The target is an endonuclease from Actinomycetota.

Target sequence: MRKSIDERSHEAISANLKHRDIEVLEKNWAHGSDGIDFIVMDDEELIFVDTATKCGGFDVPREEPDQERFERIAAAYLAESEVEGLASIRYDIVSLLVTGSEKALLRHHKNVLNDGR

Starting minibinder: QIKFSKKTIDSLEDEVFDENGNVKGIYNFALIDLDTGEVIAYGSNEADEETAEEVDDSSSEQMSLKEFIKWLKEQ

The two are predicted to dock like this:
């Protein structure tokens, strides 16, 4: 089956994170009806990452912040995982604007919900 | 090659710059290869410490936002 642009973009973001020495812990992690595109670790920071992809035009998609969803996902992951020694937990958005078939403009929006617990 | 439409470039400039040509906020952009995730060029006005540590260097372009946008226009 051919990969959709969404699947290619998701894989490209994963590869980019790995090139930046960020460890990808989970892809497409779900708990109940909540889901998150990536859960990653950068040193001692646990980072929950959603992605957004657009083809054509520049308007980099912007997700509306959802503090309660983030808190539910983070709490569920911490309860189910053995992650220890964290300095922080945060929520990031990675946006791609795909240009043709081979390139994309990536913007990494760090700490979008800085009121995290 | 890599060609950005005038509409795309205008939208990027409108996002980044105010009517006086000053940067509205903190922006970082990476042009990446969609198959490998590798950075082809990078433009930012963010403090450089994190970026320098993360960029595997030798072939990536490091630019100011203005240089980056100009570079995109020339592609």
């Amino acid at each position: 089956m051919r990969k959709s642009i969404d699947e290619r973009s998701h894989e490209a973001i994963s590869a980019n994170l790995k090139h930046r020495d960020i460890e990808v812990l989970e892809k497409n992690w779900a708990h109940g009806s909540d889901g998150i595109d990536f859960i990653v670790m950068d040193d001692e920071e646990l980072i929950f990452v959603d992605t957004a992809t657009k083809c054509g035009g520049f308007d980099v998609p912007r997700e509306e912040p959802d503090q309660e969803r983030f808190e539910r996902i983070a709490a569920a992951y911490l309860a189910e995982s053995e992650v220890e020694g964290l300095a922080s937990i945060r929520y990031d958005i990675v946006s791609l604007l795909v240009t043709g078939s081979e390139k994309a403009l990536l913007r990494h929006h760090k700490n979008v919900l800085n009121d995290g617990r | 090659q890599i060609k950005f439409s005038k509409k795309t470039i205008d939208s990027l400039e409108d996002e980044v710059f105010d009517e006086n040509g000053n940067v509205k906020g903190i922006y970082n952009f990476a042009l990446i290869d969609l198959d490998t995730g590798e950075v082809i060029a990078y433009g930012s006005n963010e403090a450089d410490e994190e970026t320098a540590e993360e960029v595997d260097d030798s072939s990536s372009e490091q630019m100011s936002l203005k240089e980056f946008i100009k570079w995109l226009k020339e592609q």

All structures and effects on binding here are computed predictions, not measurements.

The first candidate, Y27→F, is predicted neither to help nor to hurt binding. Position 27 sits on the binder's first strand, and either ring lies against target R107. The hydroxyl seems dispensable here, and the starting sequence remains the working design.

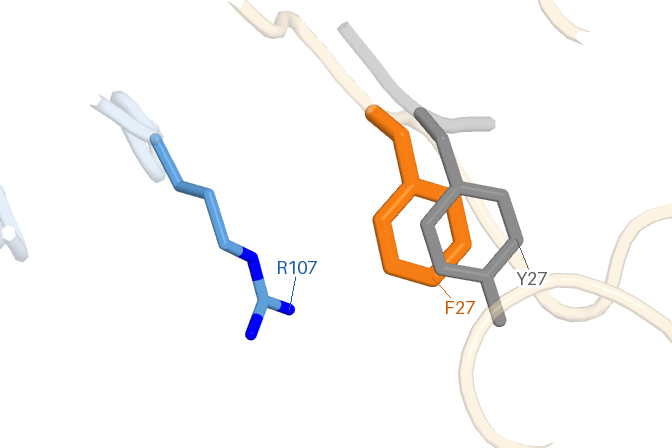
Y27→F beside target R107, with the old side chain gray, the new one orange and target residues blue. Throughout, dashed lines are the polar contacts of just the one model drawn; some don't hold up in repeat predictions, and the text doesn't count them.

Once Y27→L + F29→R is made, the binder is expected to grip far more loosely than the working design. Both original rings rest on target R107, and binder F29 also reaches target F58. The variant cannot be placed reliably, so its contacts are unknown. Removing both aromatics while putting an arginine beside the target's arginine is a plausible cause.

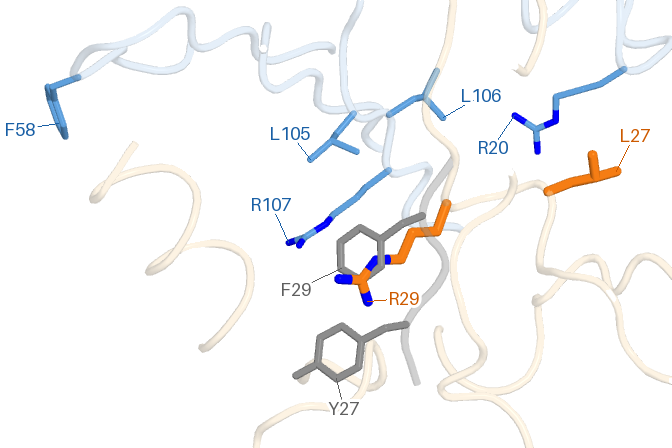
Y27→L + F29→R with target R20, F58, L105, L106 and R107.

With the working design as the baseline, S11→V + E38→H lowers predicted affinity. Binder S11, on the first helix, grazes target F58 and D59, whereas valine finds no lasting partner. Loop position 38 meets target H19 either way. The binder also shifts, and its F4 leaves target T99, though we cannot tell which change moves it.

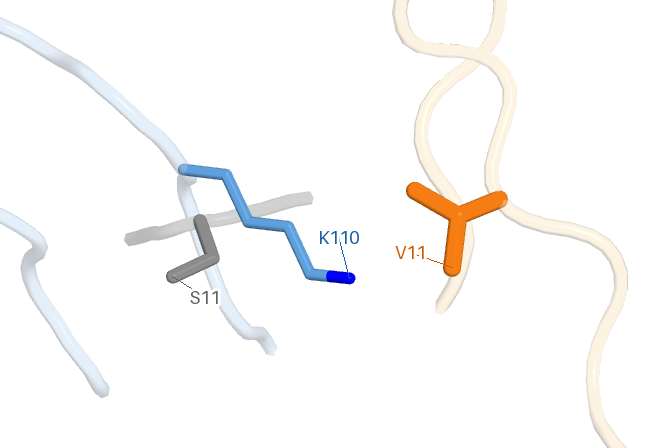
S11→V with target K110, the old binder overlaid on the new pose.

T8→V on this target: probably a wash, by prediction. Swapping a hydroxyl for a methyl on the first helix gives up contact with target F58 for a light brush against target L97 and T99. The two side chains are similar in size and shape, which may be why the trade passes. T8 stays.

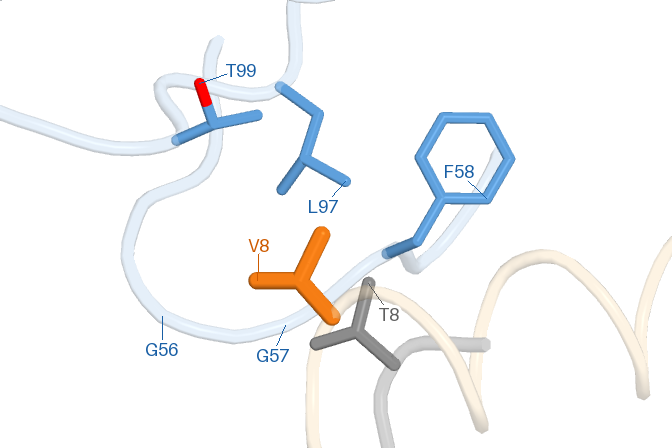
T8→V with target G56, G57, F58, L97 and T99.

The D33→N + L34→H mutant looks like an improvement in modelled binding, and it becomes the working design. In the loop after the first strand, H34 keeps the backbone hydrogen bond to target E102, settles among target I5, R8, S9, V98 and A104, and hydrogen bonds to target S9, as a leucine side chain cannot. Binder N33 gives up the salt bridge to target K103 and only skims E102, while binder D35 comes near that same glutamate. The pair gains despite these apparent costs, but the credit cannot be divided.

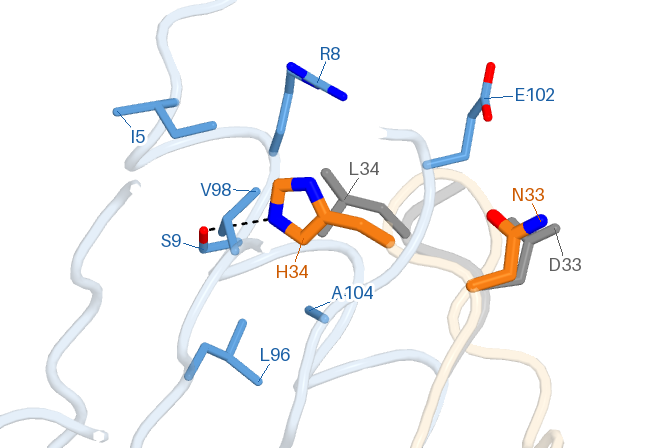
D33→N + L34→H with target I5, R8, S9, V98, E102 and A104.

Variant F29→I is classed as affinity-enhancing in the prediction and is carried forward. This first-strand residue leans on target R107 before and after, so the contacts do not really explain the gain. Isoleucine's β-branched shape suits a strand and may fit better here. Elsewhere, binder D35 moves away from target E102, binder E15 approaches target D59, and binder L12 eases off target L105.

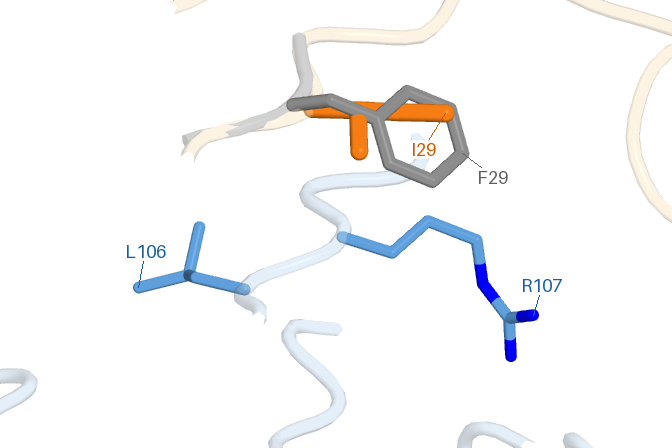
F29→I beside target L106 and R107.

Evaluated together, I2→A + Y27→N + A30→Q + I32→T hurt predicted binding badly. Near the binder's N-terminus, A2 still reaches target K103. Along the first strand, N27 trades the ring's contacts with target R107 and H109 for K110 and a backbone bond to H108, and Q30 adds a hydrogen bond to target N16. Binder T32 keeps its backbone bond but no longer nestles against target A104 and L106, and binder I26 loses its backbone pairing with target K110. The new polar contacts apparently cannot pay for the lost packing.

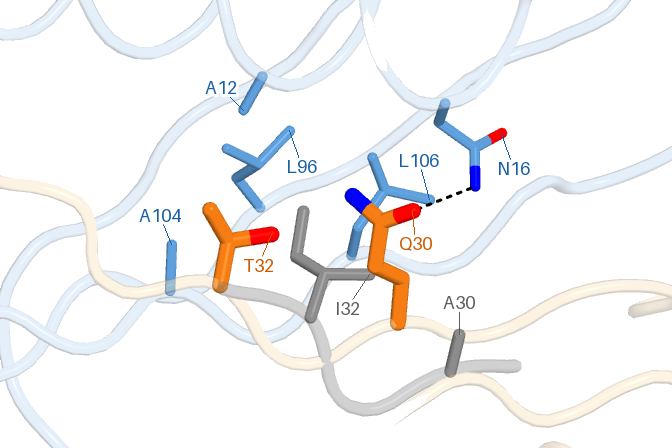
A30→Q + I32→T with target A12, N16, L96, A104 and L106.

Once K7→E + K24→Y + I26→W + N28→Y is made, the computed grip is about as tight as the working design's. On the helix, E7 still meets target F58, and in the following loop Y24 makes a backbone hydrogen bond to target R117. Strand residues W26 and Y28 preserve the pairing with target K110 and H108, and Y28 adds a hydrogen bond to target N16 and contact with R20 and L106. The extra contacts bring no net benefit, and none of these changes is kept.

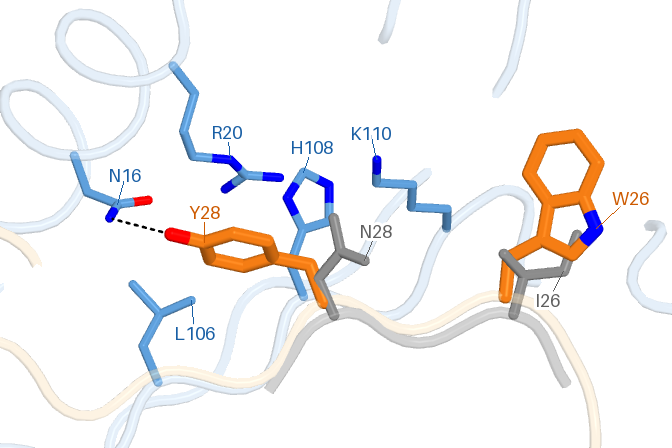
I26→W + N28→Y with target N16, R20, L106, H108 and K110.

Relative to the working design, K7→E + S11→E sharply lowers predicted affinity. Binder E11 still touches target F58, but position 7 lets go of it, and binder T8 loses both its packing there and its hydrogen bond to the F58 backbone. Added acids near target D59 may push the helix away. Since K7→E is tolerated in the previous candidate, suspicion falls on S11→E or on the combined charge.

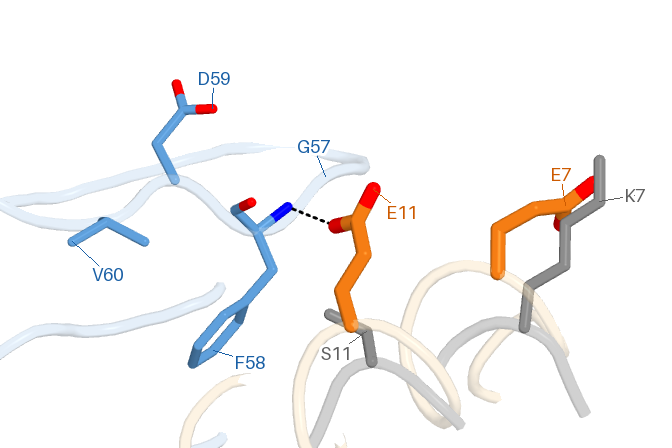
K7→E + S11→E with target G57, F58, D59 and V60.

L12→M + I32→V: a probable impairment of modelled binding. On the helix, methionine makes fuller contact with target L105 than leucine does. On the strand, valine keeps the backbone bond to target A104 and still sits against A104 and L106. Nothing there accounts for the loss, although the shorter valine may fill its space less well.

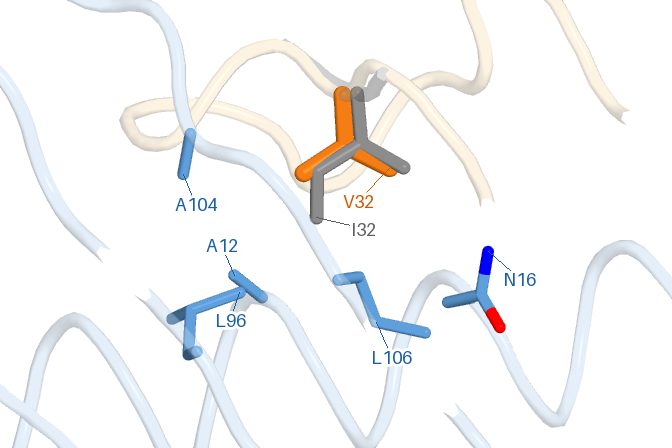
I32→V with target A12, N16, L96, A104 and L106.

Honestly, N33→D + H34→L looks like a large step backward in predicted binding. This undoes the earlier pair with I29 now in place. Binder L34 keeps the backbone bond to target E102 but lacks histidine's hydrogen bonds to target R8 and S9, and D33 does not recover its salt bridge to target K103. Farther off, binder T8 and S11 lose their hold on target F58 and D59. Either reversal could be responsible.

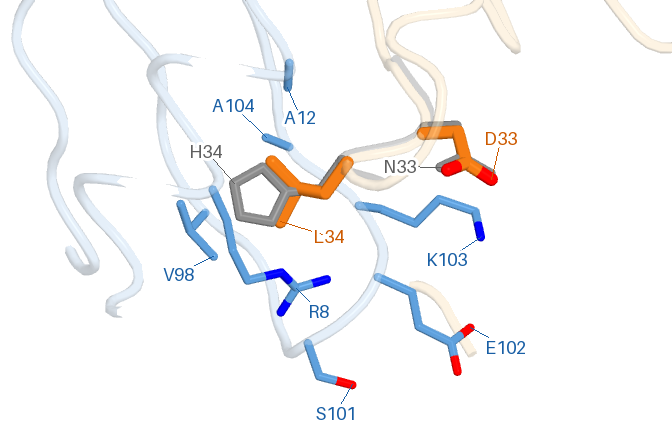
N33→D + H34→L with target R8, V98, E102, K103 and A104.

Variant Q1→S + E15→R + Y27→Q + H34→L is computed to be affinity-enhancing and becomes the working design. On the helix, E15 has a salt bridge to target R107 but lies near the acidic D59. Arginine instead hydrogen bonds to the backbone of target V60 and P61 and lies along V60, R62 and R107, despite the like charges. Binder S11 and L12 now engage target V60 too. On the strand, Q27 hydrogen bonds to target R107, while position 1 has no regular partner either way.

Better seating of the helix is an attractive explanation, though no change is isolated. Leucine returns at 34 without the bonds to target R8 and S9, so histidine is not essential, which hints that N33 matters in the earlier pair.

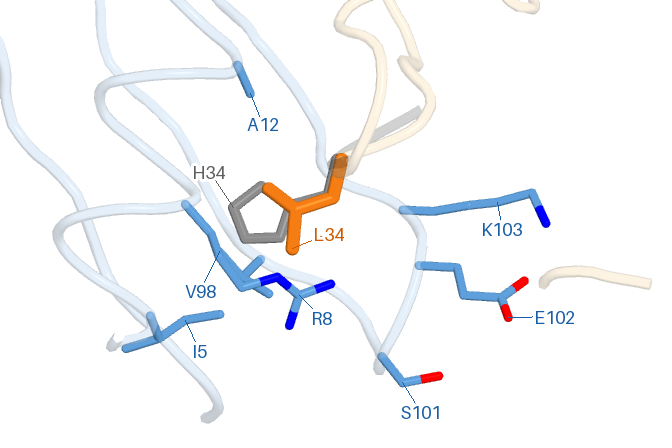
H34→L with target I5, R8, V98, E102 and K103.

Tested alone, I32→L neither helps nor hurts predicted binding. Leucine retains the strand's backbone bond to target A104 and its contact with L106, but no longer packs against A104. The binder's T36 and G37 also lose backbone hydrogen bonds to target H19 and N16. A hydrophobic side chain of equal size seems adequate, and I32 stays.

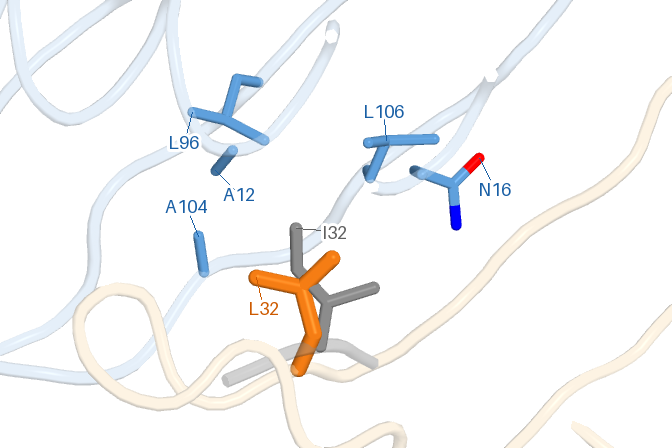
I32→L with target A12, N16, L96, A104 and L106.

With R15→E + Q27→Y + I29→F + N33→D made, the binder is expected to hold far more loosely than the working design. This restores the starting sequence except at position 1. The rings return to target R107, F29 also reaches target F58, and D33 only brushes target E102. Binder E15 has no stable partner, and K7, T8 and S11 lose contacts with target F58 and V60. Together, the replaced residues seem to keep the helix on that loop.

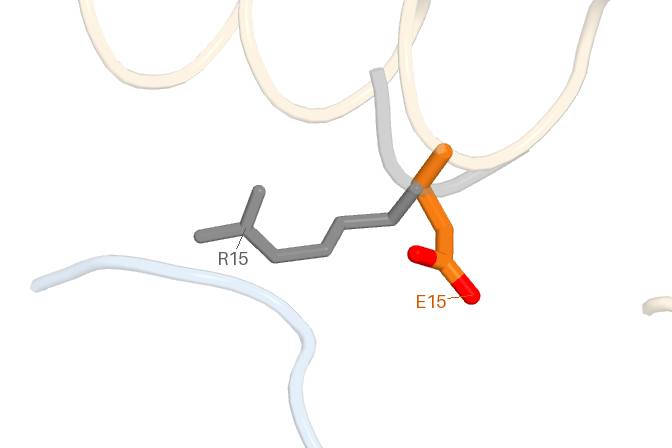
R15→E, the old binder overlaid on the new pose, with no target residue near enough to draw.

Against the working design, L12→A greatly lowers computed affinity. Leucine reaches from the helix to target V60 in the loop and L105 in the strand, and alanine holds neither. The binder shifts, its F4 leaving target T99 and its K7 and T8 losing contacts with target F58. Because this is a single change, it argues well for L12 as a hydrophobic anchor that positions the helix.

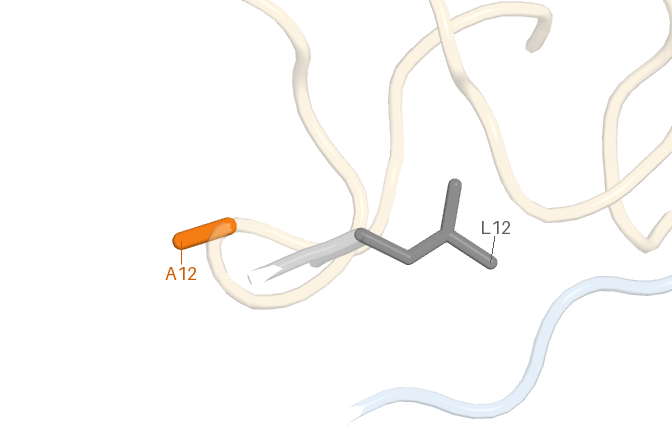
L12→A, the old binder overlaid on the new pose, with no target residue in drawing range.

I2→V + G37→S on this target: a probable impairment, predicted to be large. Position 2 stays at the fringe, near target K103. In the loop, G37's backbone bond to target N16 gives way to faint serine contacts with target E11, A12 and A15, and binder T36 and E38 come off target H19. Glycine may permit a turn that serine disfavors. Still, I32→L sheds the same backbone bonds without penalty, so their loss is an incomplete explanation, and I2→V may contribute.

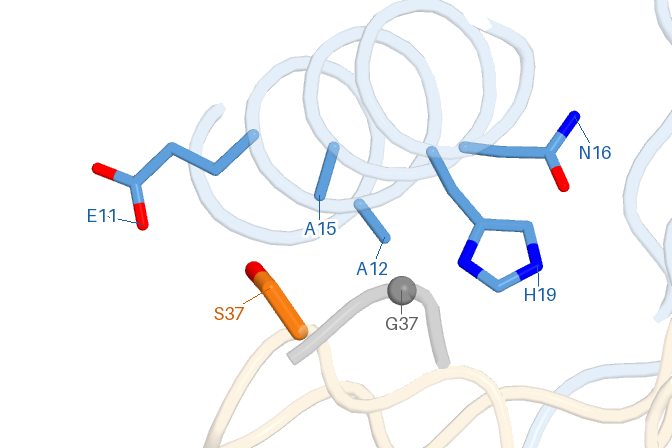
G37→S with target E11, A12, A15, N16 and H19.

The F4→Y + K24→M mutant looks like a long step backward in modelled binding. Both are loop positions: Y4 still rests on target T99, while M24 loses the backbone hydrogen bond to target H109. The binder's helix again loses contacts with target F58 and V60. The added hydroxyl or the lost charge might disturb its placement, but the local contacts do not show how.

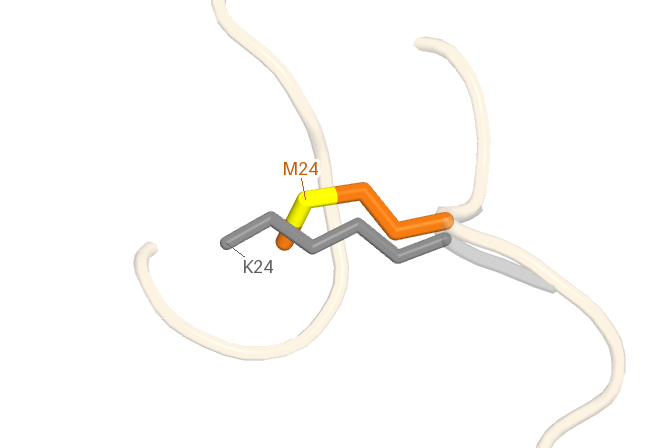
K24→M, the old binder overlaid on the new pose, with no target residue close enough to show.

Variant L12→Y + I29→V is predicted to be strongly affinity-lowering. On the strand, V29 still meets target L105 and R107, but on the helix Y12 keeps neither of leucine's contacts with target V60 and L105. The binder moves, with K7 and T8 losing contacts at target F58. Taken with L12→A, this suggests that position 12 needs a particular size and shape, though valine may share the blame.

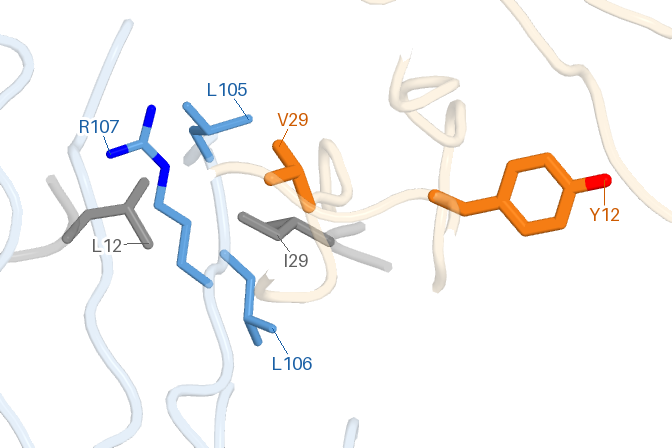
L12→Y + I29→V with target L105, L106 and R107, the old binder overlaid on the new pose.

Assessed as a set, R15→L + K24→P + L31→F + I40→Y hurts predicted binding severely. On the binder's strands, F31 and Y40 both stay against target K103. Leucine at 15 cannot supply arginine's hydrogen bonds to target V60 and P61, and P24 loses the backbone bond to target H109. Neighboring helix contacts with target F58 and V60 go too, so a loosened helix is a likely part of the cost.

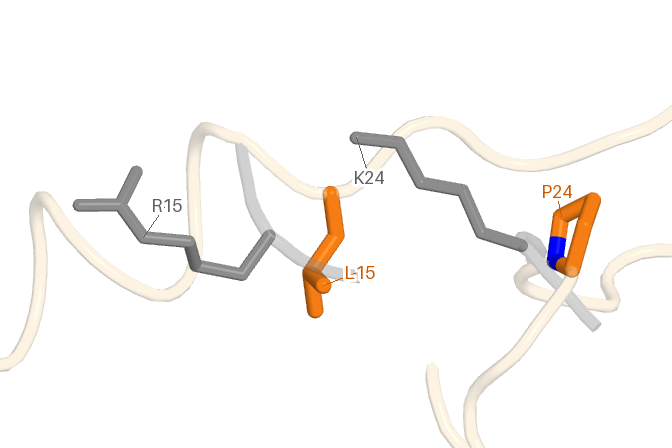
R15→L + K24→P, the old binder overlaid on the new pose, with no target residue near enough to draw.

The best design overall carries Q1→S + E15→R + Y27→Q + F29→I + D33→N, with position 34 back at leucine. It is predicted to bind far better than the start, and its interface is modelled with confidence.

Final sequence: SIKFSKKTIDSLEDRVFDENGNVKGIQNIALINLDTGEVIAYGSNEADEETAEEVDDSSSEQMSLKEFIKWLKEQ

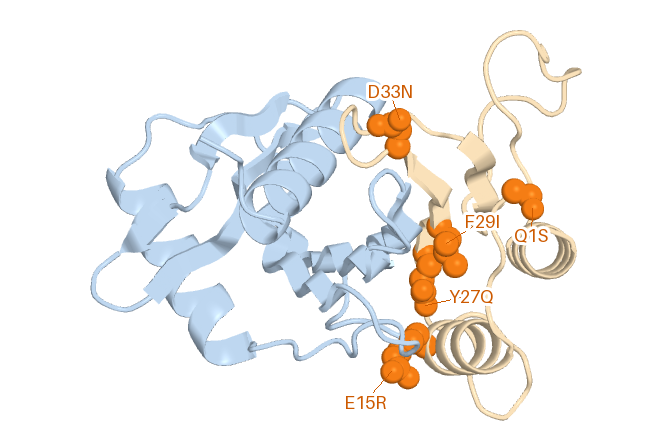
The final complex, with the target pale blue, the binder pale orange and side chains that differ from the start as orange spheres.

The predictions favor a binder that pairs its backbone with the target's E102 to K110 stretch through positions 26, 28, 30, 32 and 34. Along that binder segment they favor isoleucine over phenylalanine at 29, facing target L105 and R107, and isoleucine or leucine at 32, against target L106. Position 27 can meet target R107 with a ring or a glutamine, and 34 accepts leucine or histidine. Asparagine looks preferable to aspartate at 33, though it is never tested alone.

They also favor a first helix seated on the target's F58 to R62 loop. Binder L12 is the best-supported anchor, accompanied by small hydroxyl side chains at 8 and 11 and an arginine at 15 that hydrogen bond to the loop's backbone. The clearest thing to avoid is shrinking L12 to alanine. On the weaker evidence of combined changes, the predictions also disfavor tyrosine at 12, acids at both 7 and 11, glutamate or leucine at 15, a smaller or polar residue at 32, and serine in place of G37.